# Exploring mutations in a minibinder against a bacterial DUF721 protein

The target, a bacterial DUF721 domain-containing protein: MSFDFVPLHSLLPKIIRKKELEPQFTGALMCHHFRKIVLDLWGEEALSFVCPISFKKGVLHVEVSTSAWAQQLEFKKRFLEEQLSVLCPSHAIQKWFIRINSTLSRPQNPFST

The starting binder, a 63-residue minibinder: SDYNLTEEEKEIIEELHERLIEEMDISREEGEELLKIIMVAFEGDARAIIQLMRDMLEKLENN

Backbone model:
Amino acid sequence: MSFDFVPLHSLLPKIIRKKELEPQFTGALMCHHFRKIVLDLWGEEALSFVCPISFKKGVLHVEVSTSAWAQQLEFKKRFLEEQLSVLCPSHAIQKWFIRINSTLSRPQNPFST
Amino acid sequence: SDYNLTEEEKEIIEELHERLIEEMDISREEGEELLKIIMVAFEGDARAIIQLMRDMLEKLENN
Repeated sequence: MSFDFVPLHSLLPKIIRKKELEPQFTGALMCHHFRKIVLDLWGEEALSFVCPISFKKGVLHVEVSTSAWAQQLEFKKRFLEEQLSVLCPSHAIQKWFIRINSTLSRPQNPFST
Repeated sequence: SDYNLTEEEKEIIEELHERLIEEMDISREEGEELLKIIMVAFEGDARAIIQLMRDMLEKLENN
């Protein structure tokens, strides 16, 4: 089953809304979809070097292992925003916060130019 | 269906699920329905599901 056009409200169980857990649910779902797009773009190995930390109040916090990965992410921002807007149309990214965390896994940098 | 979860991931999810049922004060049947919805929505991504459950428990325990 494809989820290309599934709105967040159709996936939100009543109990999540009743317990005021919408931010936890929507934040985790945005990070899940972000991971899927990273997988499609760069393969499974990239998931060790690009890690979505949280999505809260329109801010997507991402940690990357190197400045080269940060630059790759910057080059793909528009694409990522477009893909995520299709998957999660009610939750647009308003701001990115990208931080380098050298303690993530550190393989060879495949994106050196 | 089986989302290719490891036995360790299944054990962690089961423990968090039991804690969620208790903290949300819902029936086991309601908890099982919620877990099914979460599994479908997150496509069995164990890392995302475990983080979601931990985040929800943290929110509930702080209230």

The target site combines a loop carrying Leu11, Leu12 and Pro13 with a largely hydrophobic, mostly helical surface from Ile15 to Leu29. His32, Arg35 and Lys36 form a polar edge. All structures and binding effects here are model predictions, and experiments might show something different.

Each variant was made from, and compared with, the parent sequence, meaning the best design up to that point.

## 1. Binder positions 24 and 56

Methionine 24 was mutated to glutamine and methionine 56 to isoleucine. Met24, in helix 1, had lain against target Ile15 and Lys19, with a backbone hydrogen bond to the latter. Met56, in helix 3, had touched target Leu21.

The variant underperformed in silico. Gln24 only grazed Lys19, while Ile56 still met Leu21. A polar amide may cover Ile15 poorly, though either mutation could be responsible.

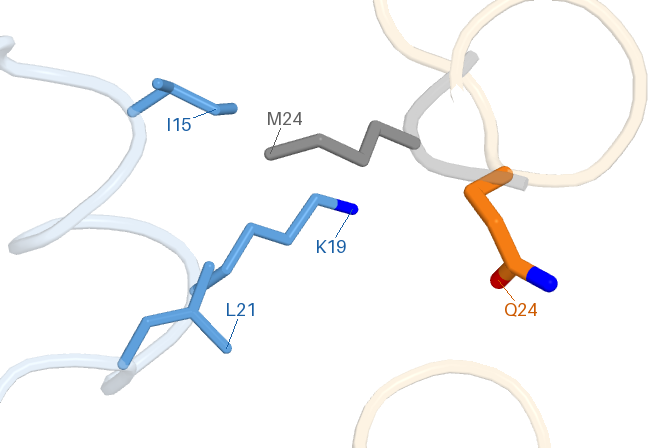
Methionine 24 to glutamine, with the old side chain in gray, the new one in orange, and target Ile15, Lys19 and Leu21 in blue. Throughout, dashed lines are the polar contacts of just the one model drawn; the discussion ignores those that don't recur across predictions.

## 2. Binder position 42

Phenylalanine 42, in helix 2, was changed to glutamine. It had nestled against target Phe25, Ala28, Leu29 and His32, with a backbone hydrogen bond to His32.

This mutation was predicted to destabilize the complex. The binder shifted, and Gln42 merely brushed target Ala28 and Arg35. The ring had probably anchored this hydrophobic patch.

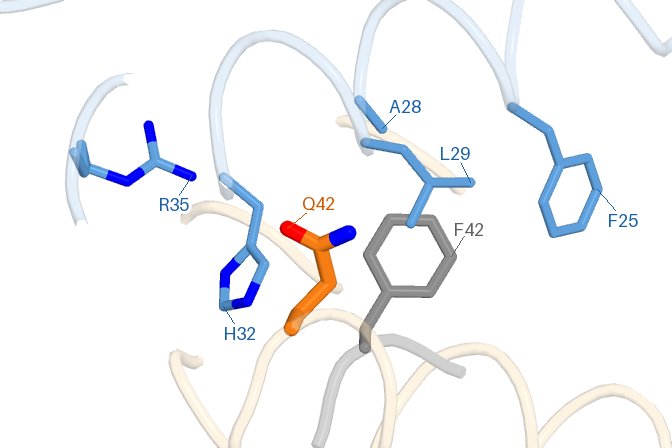
Phenylalanine 42 to glutamine, with target Phe25, Ala28, Leu29, His32 and Arg35.

## 3. Binder positions 34 and 47

This variant changed leucine 34 to arginine and arginine 47 to methionine. Leu34, in helix 2, had covered target Pro13, Ile15 and Ile16, whereas Arg47 had scarcely reached target Arg35.

Affinity was expected to fall sharply, and no reliable binding arrangement emerged. Placing a charge among hydrophobic residues is the likelier cause, although neither mutation was tested alone.

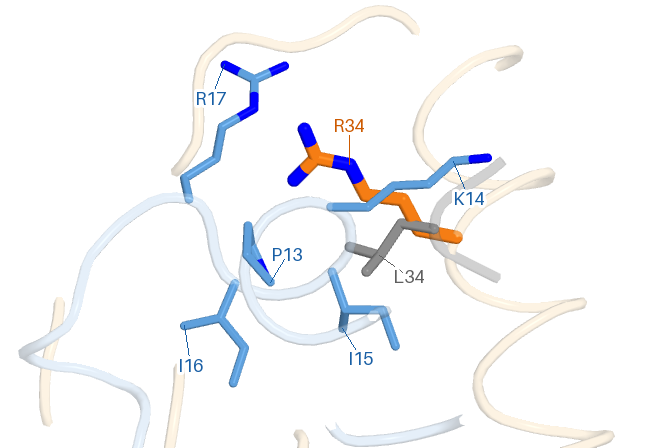
Leucine 34 to arginine, with target Pro13, Ile15, Ile16 and their neighbors.

## 4. Binder position 52

Leucine 52, which rested on target Gln24, Phe25 and Ala28 from helix 3, was mutated to phenylalanine.

Predicted stability was essentially unchanged, and the parent sequence was retained. Phe52 additionally reached target Ile16, but binder Phe42 and Glu43 lost contacts at the polar edge, perhaps offsetting the gain.

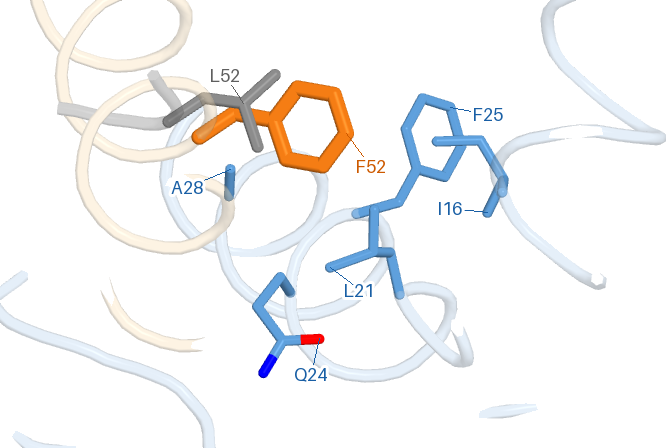
Leucine 52 to phenylalanine, with target Ile16, Gln24, Phe25 and Ala28.

## 5. Binder positions 52 and 56

Leucine 52 to glutamine was paired with methionine 56 to tryptophan. The original residues had together contacted target Leu21, Gln24, Phe25 and Ala28.

The pair was expected to reduce affinity. Both new residues hydrogen-bonded to target Gln24, and Trp56 spread across Ile16, Leu21 and Phe25. However, binder Phe42 and Asp45 lost their hydrogen bonds to target His32, suggesting that local gains came at a cost elsewhere.

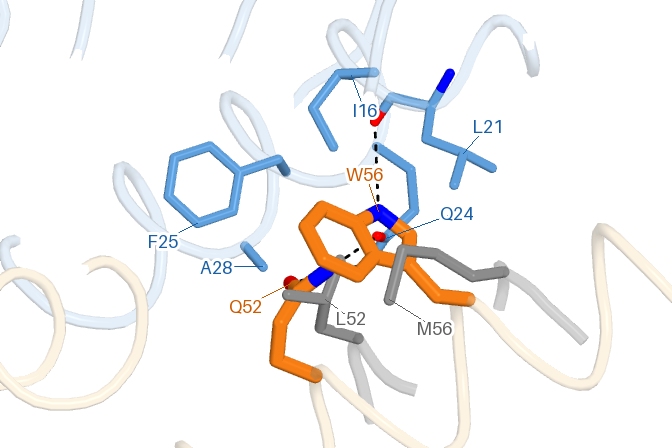
Leucine 52 to glutamine and methionine 56 to tryptophan, with target Ile16, Leu21, Gln24 and Phe25.

## 6. Binder position 37

Isoleucine 37, in helix 2, was changed to phenylalanine. It had rested on target Pro13 alone.

The mutation was predicted to stabilize the complex, and this variant became the parent sequence. Phe37 kept Pro13 and added target Leu11, Leu12 and Phe25. Its broad ring plausibly bridged the loop and the neighboring helix, burying more hydrophobic surface.

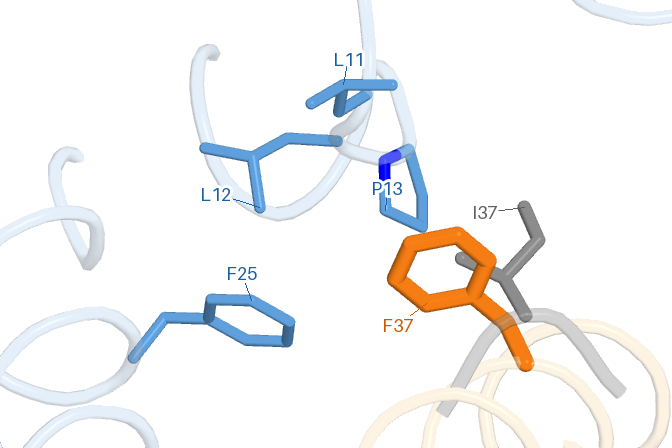
Isoleucine 37 to phenylalanine, with target Leu11, Leu12, Pro13 and Phe25.

## 7. Binder positions 34 and 37

Leucine 34 to tyrosine was combined with phenylalanine 37 to valine. Leu34 had touched target Pro13, Ile15 and Ile16, and Phe37 had spanned the target's loop and Phe25.

The variant performed about equally in silico and was not adopted. Tyr34 lost Ile16, and Val37 retained only Pro13. Binder Met24 and Met56 picked up target Lys19 and Ile16, respectively, but the contacts do not fully explain the tie.

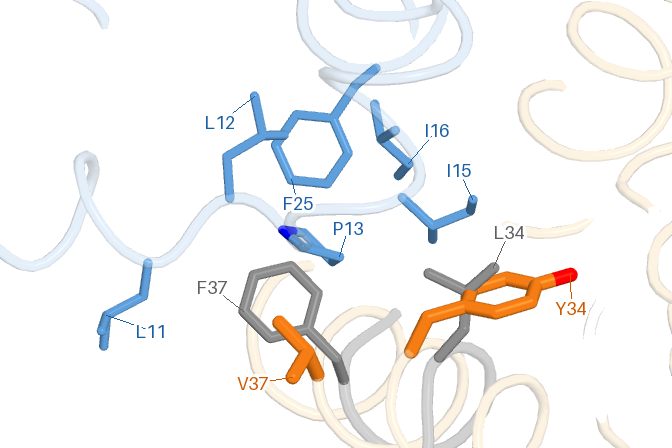
Leucine 34 to tyrosine and phenylalanine 37 to valine, with target Leu11, Leu12, Pro13, Ile15, Ile16 and Phe25.

## 8. Binder position 38

Isoleucine 38, a helix 2 residue that only skimmed target Phe25, was mutated to tyrosine.

Expected affinity hardly moved, so the parent sequence stayed. Tyr38 lightly touched target Ile16 instead, suggesting that neither side chain contributed much.

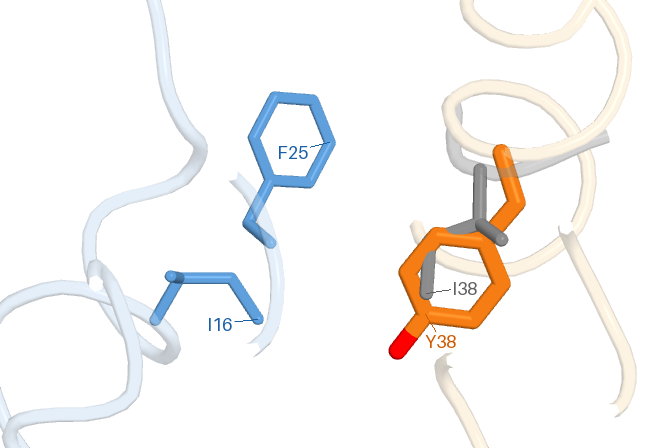
Isoleucine 38 to tyrosine, with target Ile16 and Phe25.

## 9. Binder positions 42 and 45

The mutations were phenylalanine 42 to leucine and aspartate 45 to valine. Phe42 had occupied the patch around target Leu29. Asp45, in a loop, had formed a hydrogen bond to target His32 and a salt bridge with Arg35.

Together they were predicted to destabilize the complex severely, leaving no dependable placement. Losing the ring, the carboxylate or both could account for this.

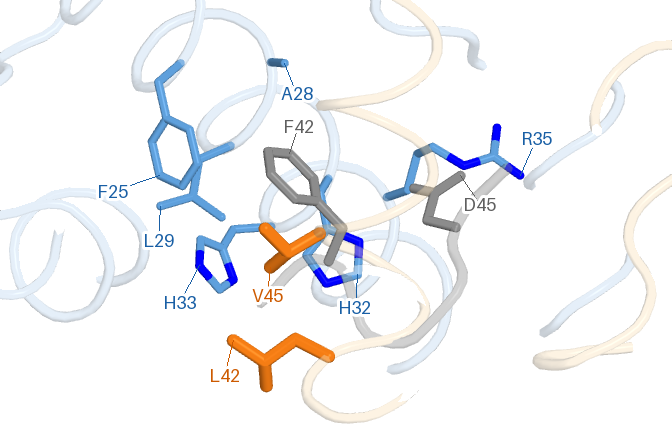
Phenylalanine 42 to leucine and aspartate 45 to valine, laid onto the earlier pose beside target Phe25, Leu29, His32 and Arg35.

## 10. Binder positions 37 and 52

This variant changed phenylalanine 37 to lysine and leucine 52 to isoleucine. Both original residues had met target Phe25, with Phe37 also covering the target's loop.

It underperformed the parent sequence in silico. Ile52 preserved leucine's contacts, but Lys37 kept only target Pro13, and binder Asp45 lost its polar bonds. Lysine's charge may suit the hydrophobic loop poorly, though its effect was not isolated.

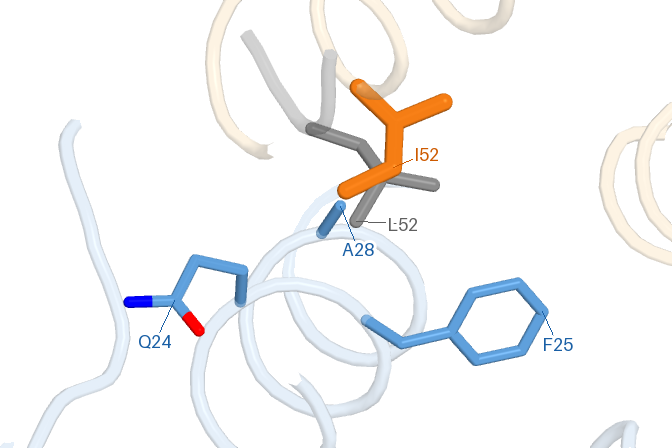
Leucine 52 to isoleucine, with target Gln24, Phe25 and Ala28.

## 11. Binder position 37

Phenylalanine 37, lying against target Leu11, Leu12, Pro13 and Phe25, was changed to methionine.

Reduced affinity was predicted. Met37 held the loop but missed Phe25, and binder Leu34 lost target Ile15. A flexible chain may fit less well than the ring, although valine's earlier tie cautions against treating the Phe25 contact as essential.

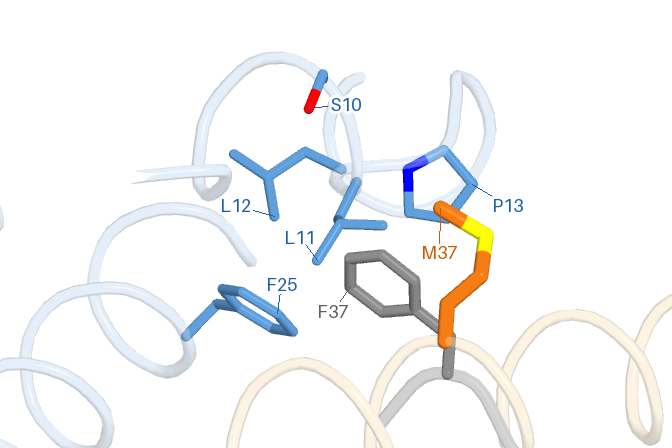
Phenylalanine 37 to methionine, with target Leu11, Leu12, Pro13 and Phe25.

## 12. Binder positions 52 and 55

Leucine 52 to alanine accompanied aspartate 55 to isoleucine, both in helix 3. Leu52 had contacted target Gln24, Phe25 and Ala28, and Asp55 had leaned on Gln24.

The pair was expected to enhance affinity and was carried into the parent sequence. Ala52 barely reached Ala28, while Ile55 stayed against Gln24. Binder Gln51 gained contact with target Cys31 and a hydrogen bond to Arg35, as binder Asp45 lost its bonds to target His32 and Arg35. Less bulk may have let the helix settle differently, or isoleucine may be easier to bury than aspartate. Neither mutation can take sole credit.

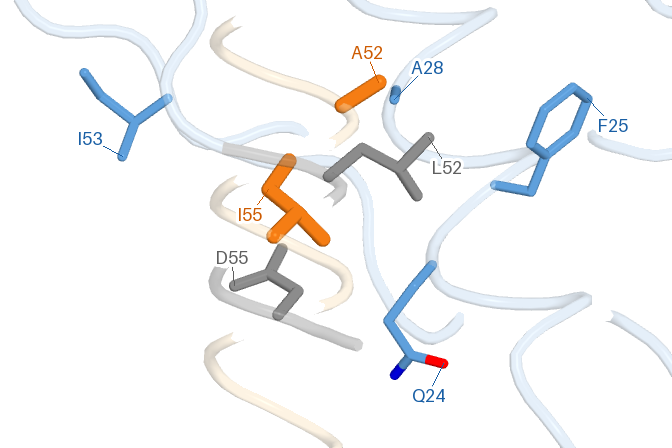
Leucine 52 to alanine and aspartate 55 to isoleucine, with target Gln24, Phe25, Ala28 and Ile53.

## 13. Binder positions 42 and 56

Phenylalanine 42 to tryptophan was paired with methionine 56 to tryptophan. Phe42 had filled the patch from target Phe25 to His32, and Met56 now touched target Leu21 and Phe25.

The variant underperformed badly in silico, with no convincing bound structure. Either bulky ring could have crowded the interface.

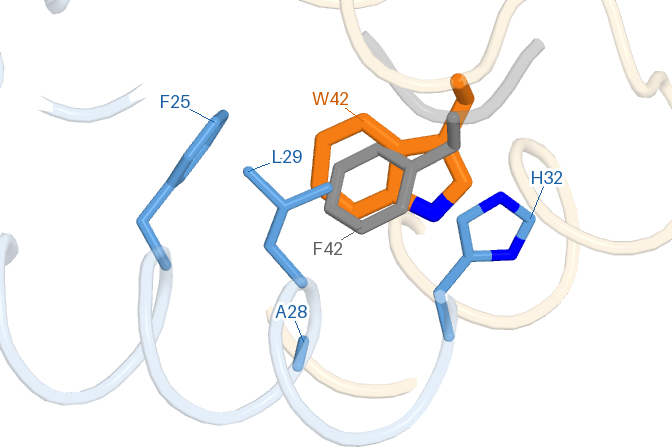
Phenylalanine 42 to tryptophan, with target Phe25, Ala28, Leu29 and His32.

## 14. Binder position 34

Leucine 34 to tyrosine was tested alone. The leucine had sat against target Pro13, Ile15 and Ile16.

A less stable complex was predicted, and Tyr34 retained only Ile16. Tyrosine's earlier tie came in a different parent sequence and alongside the small Val37, so its fit may depend on the surrounding space.

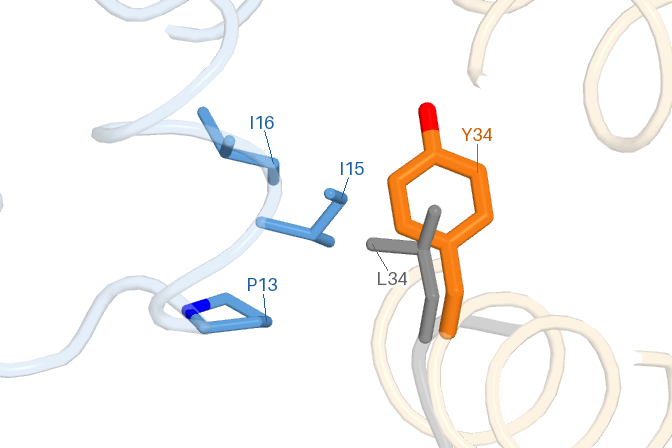
Leucine 34 to tyrosine, with target Pro13, Ile15 and Ile16.

## 15. Binder position 56

Methionine 56, in contact with target Leu21 and Phe25, was mutated to tyrosine.

This was expected to reduce affinity greatly. Tyr56 kept those partners and added target Gln24, while binder Phe37 lost target Leu11. A rigid ring may fit awkwardly here, but the contacts do not explain so large a drop.

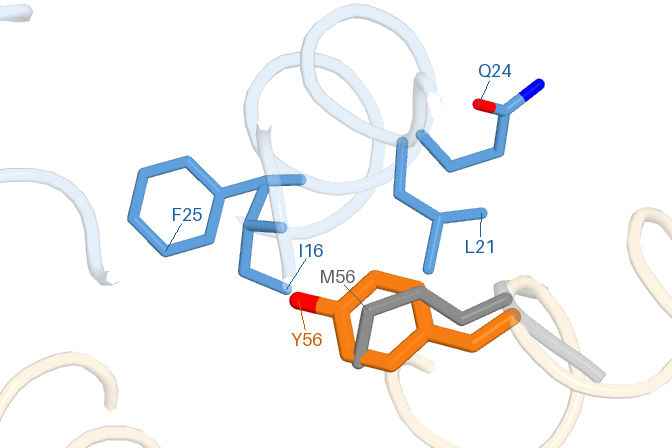
Methionine 56 to tyrosine, with target Ile16, Leu21, Gln24 and Phe25.

## 16. Binder position 42

Phenylalanine 42 to tryptophan was tested alone, replacing the ring that met target Phe25, Ala28, Leu29 and His32.

The prediction was strong destabilization, with no trustworthy pose. This mutation was therefore enough to account for the result of variant 13, probably because tryptophan is too large for the patch.

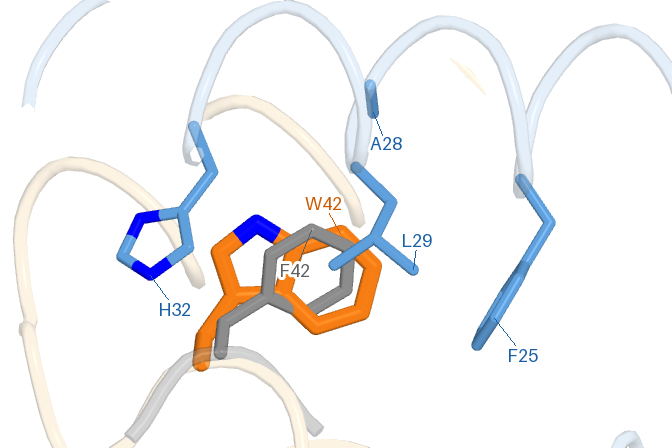
Phenylalanine 42 to tryptophan, beside target Phe25, Ala28, Leu29 and His32.

## What this target wants from a binder

Variant 12 was the best overall, far outperforming the starting design in silico with a confidently predicted interface. It carried isoleucine 37 to phenylalanine, leucine 52 to alanine and aspartate 55 to isoleucine.

Final sequence: SDYNLTEEEKEIIEELHERLIEEMDISREEGEELLKFIMVAFEGDARAIIQAMRIMLEKLENN

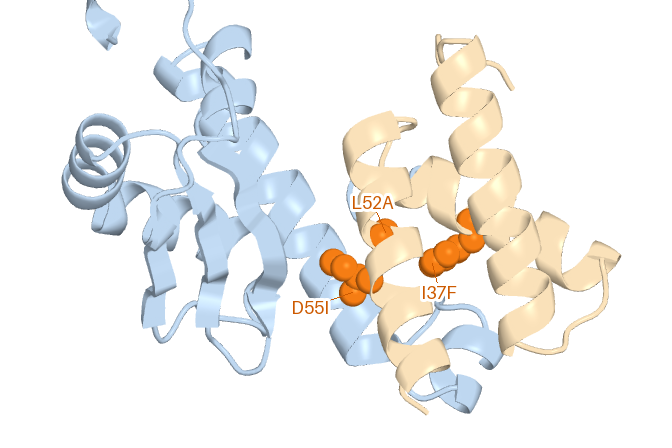
The final complex, with the target in pale blue, the binder in pale orange and the mutated side chains as orange spheres.

The predictions favor hydrophobic side chains of well-matched size. On the binder, that means phenylalanine at 42 against target Phe25 and Leu29, phenylalanine at 37 over the target's loop, and leucine at 34 against target Pro13, Ile15 and Ile16. Methionines at 24 and 56 are worth keeping beside target Ile15 and Leu21, respectively.

Along binder helix 3, the predictions favor Ala52 and Ile55 as a pair, with Gln51 hydrogen-bonding to target Arg35. The salt bridge from binder Asp45 appeared dispensable.

They argue against glutamine or tryptophan at binder position 42, large rings at 56 and, on evidence from paired mutations only, positive charges at 34 or 37.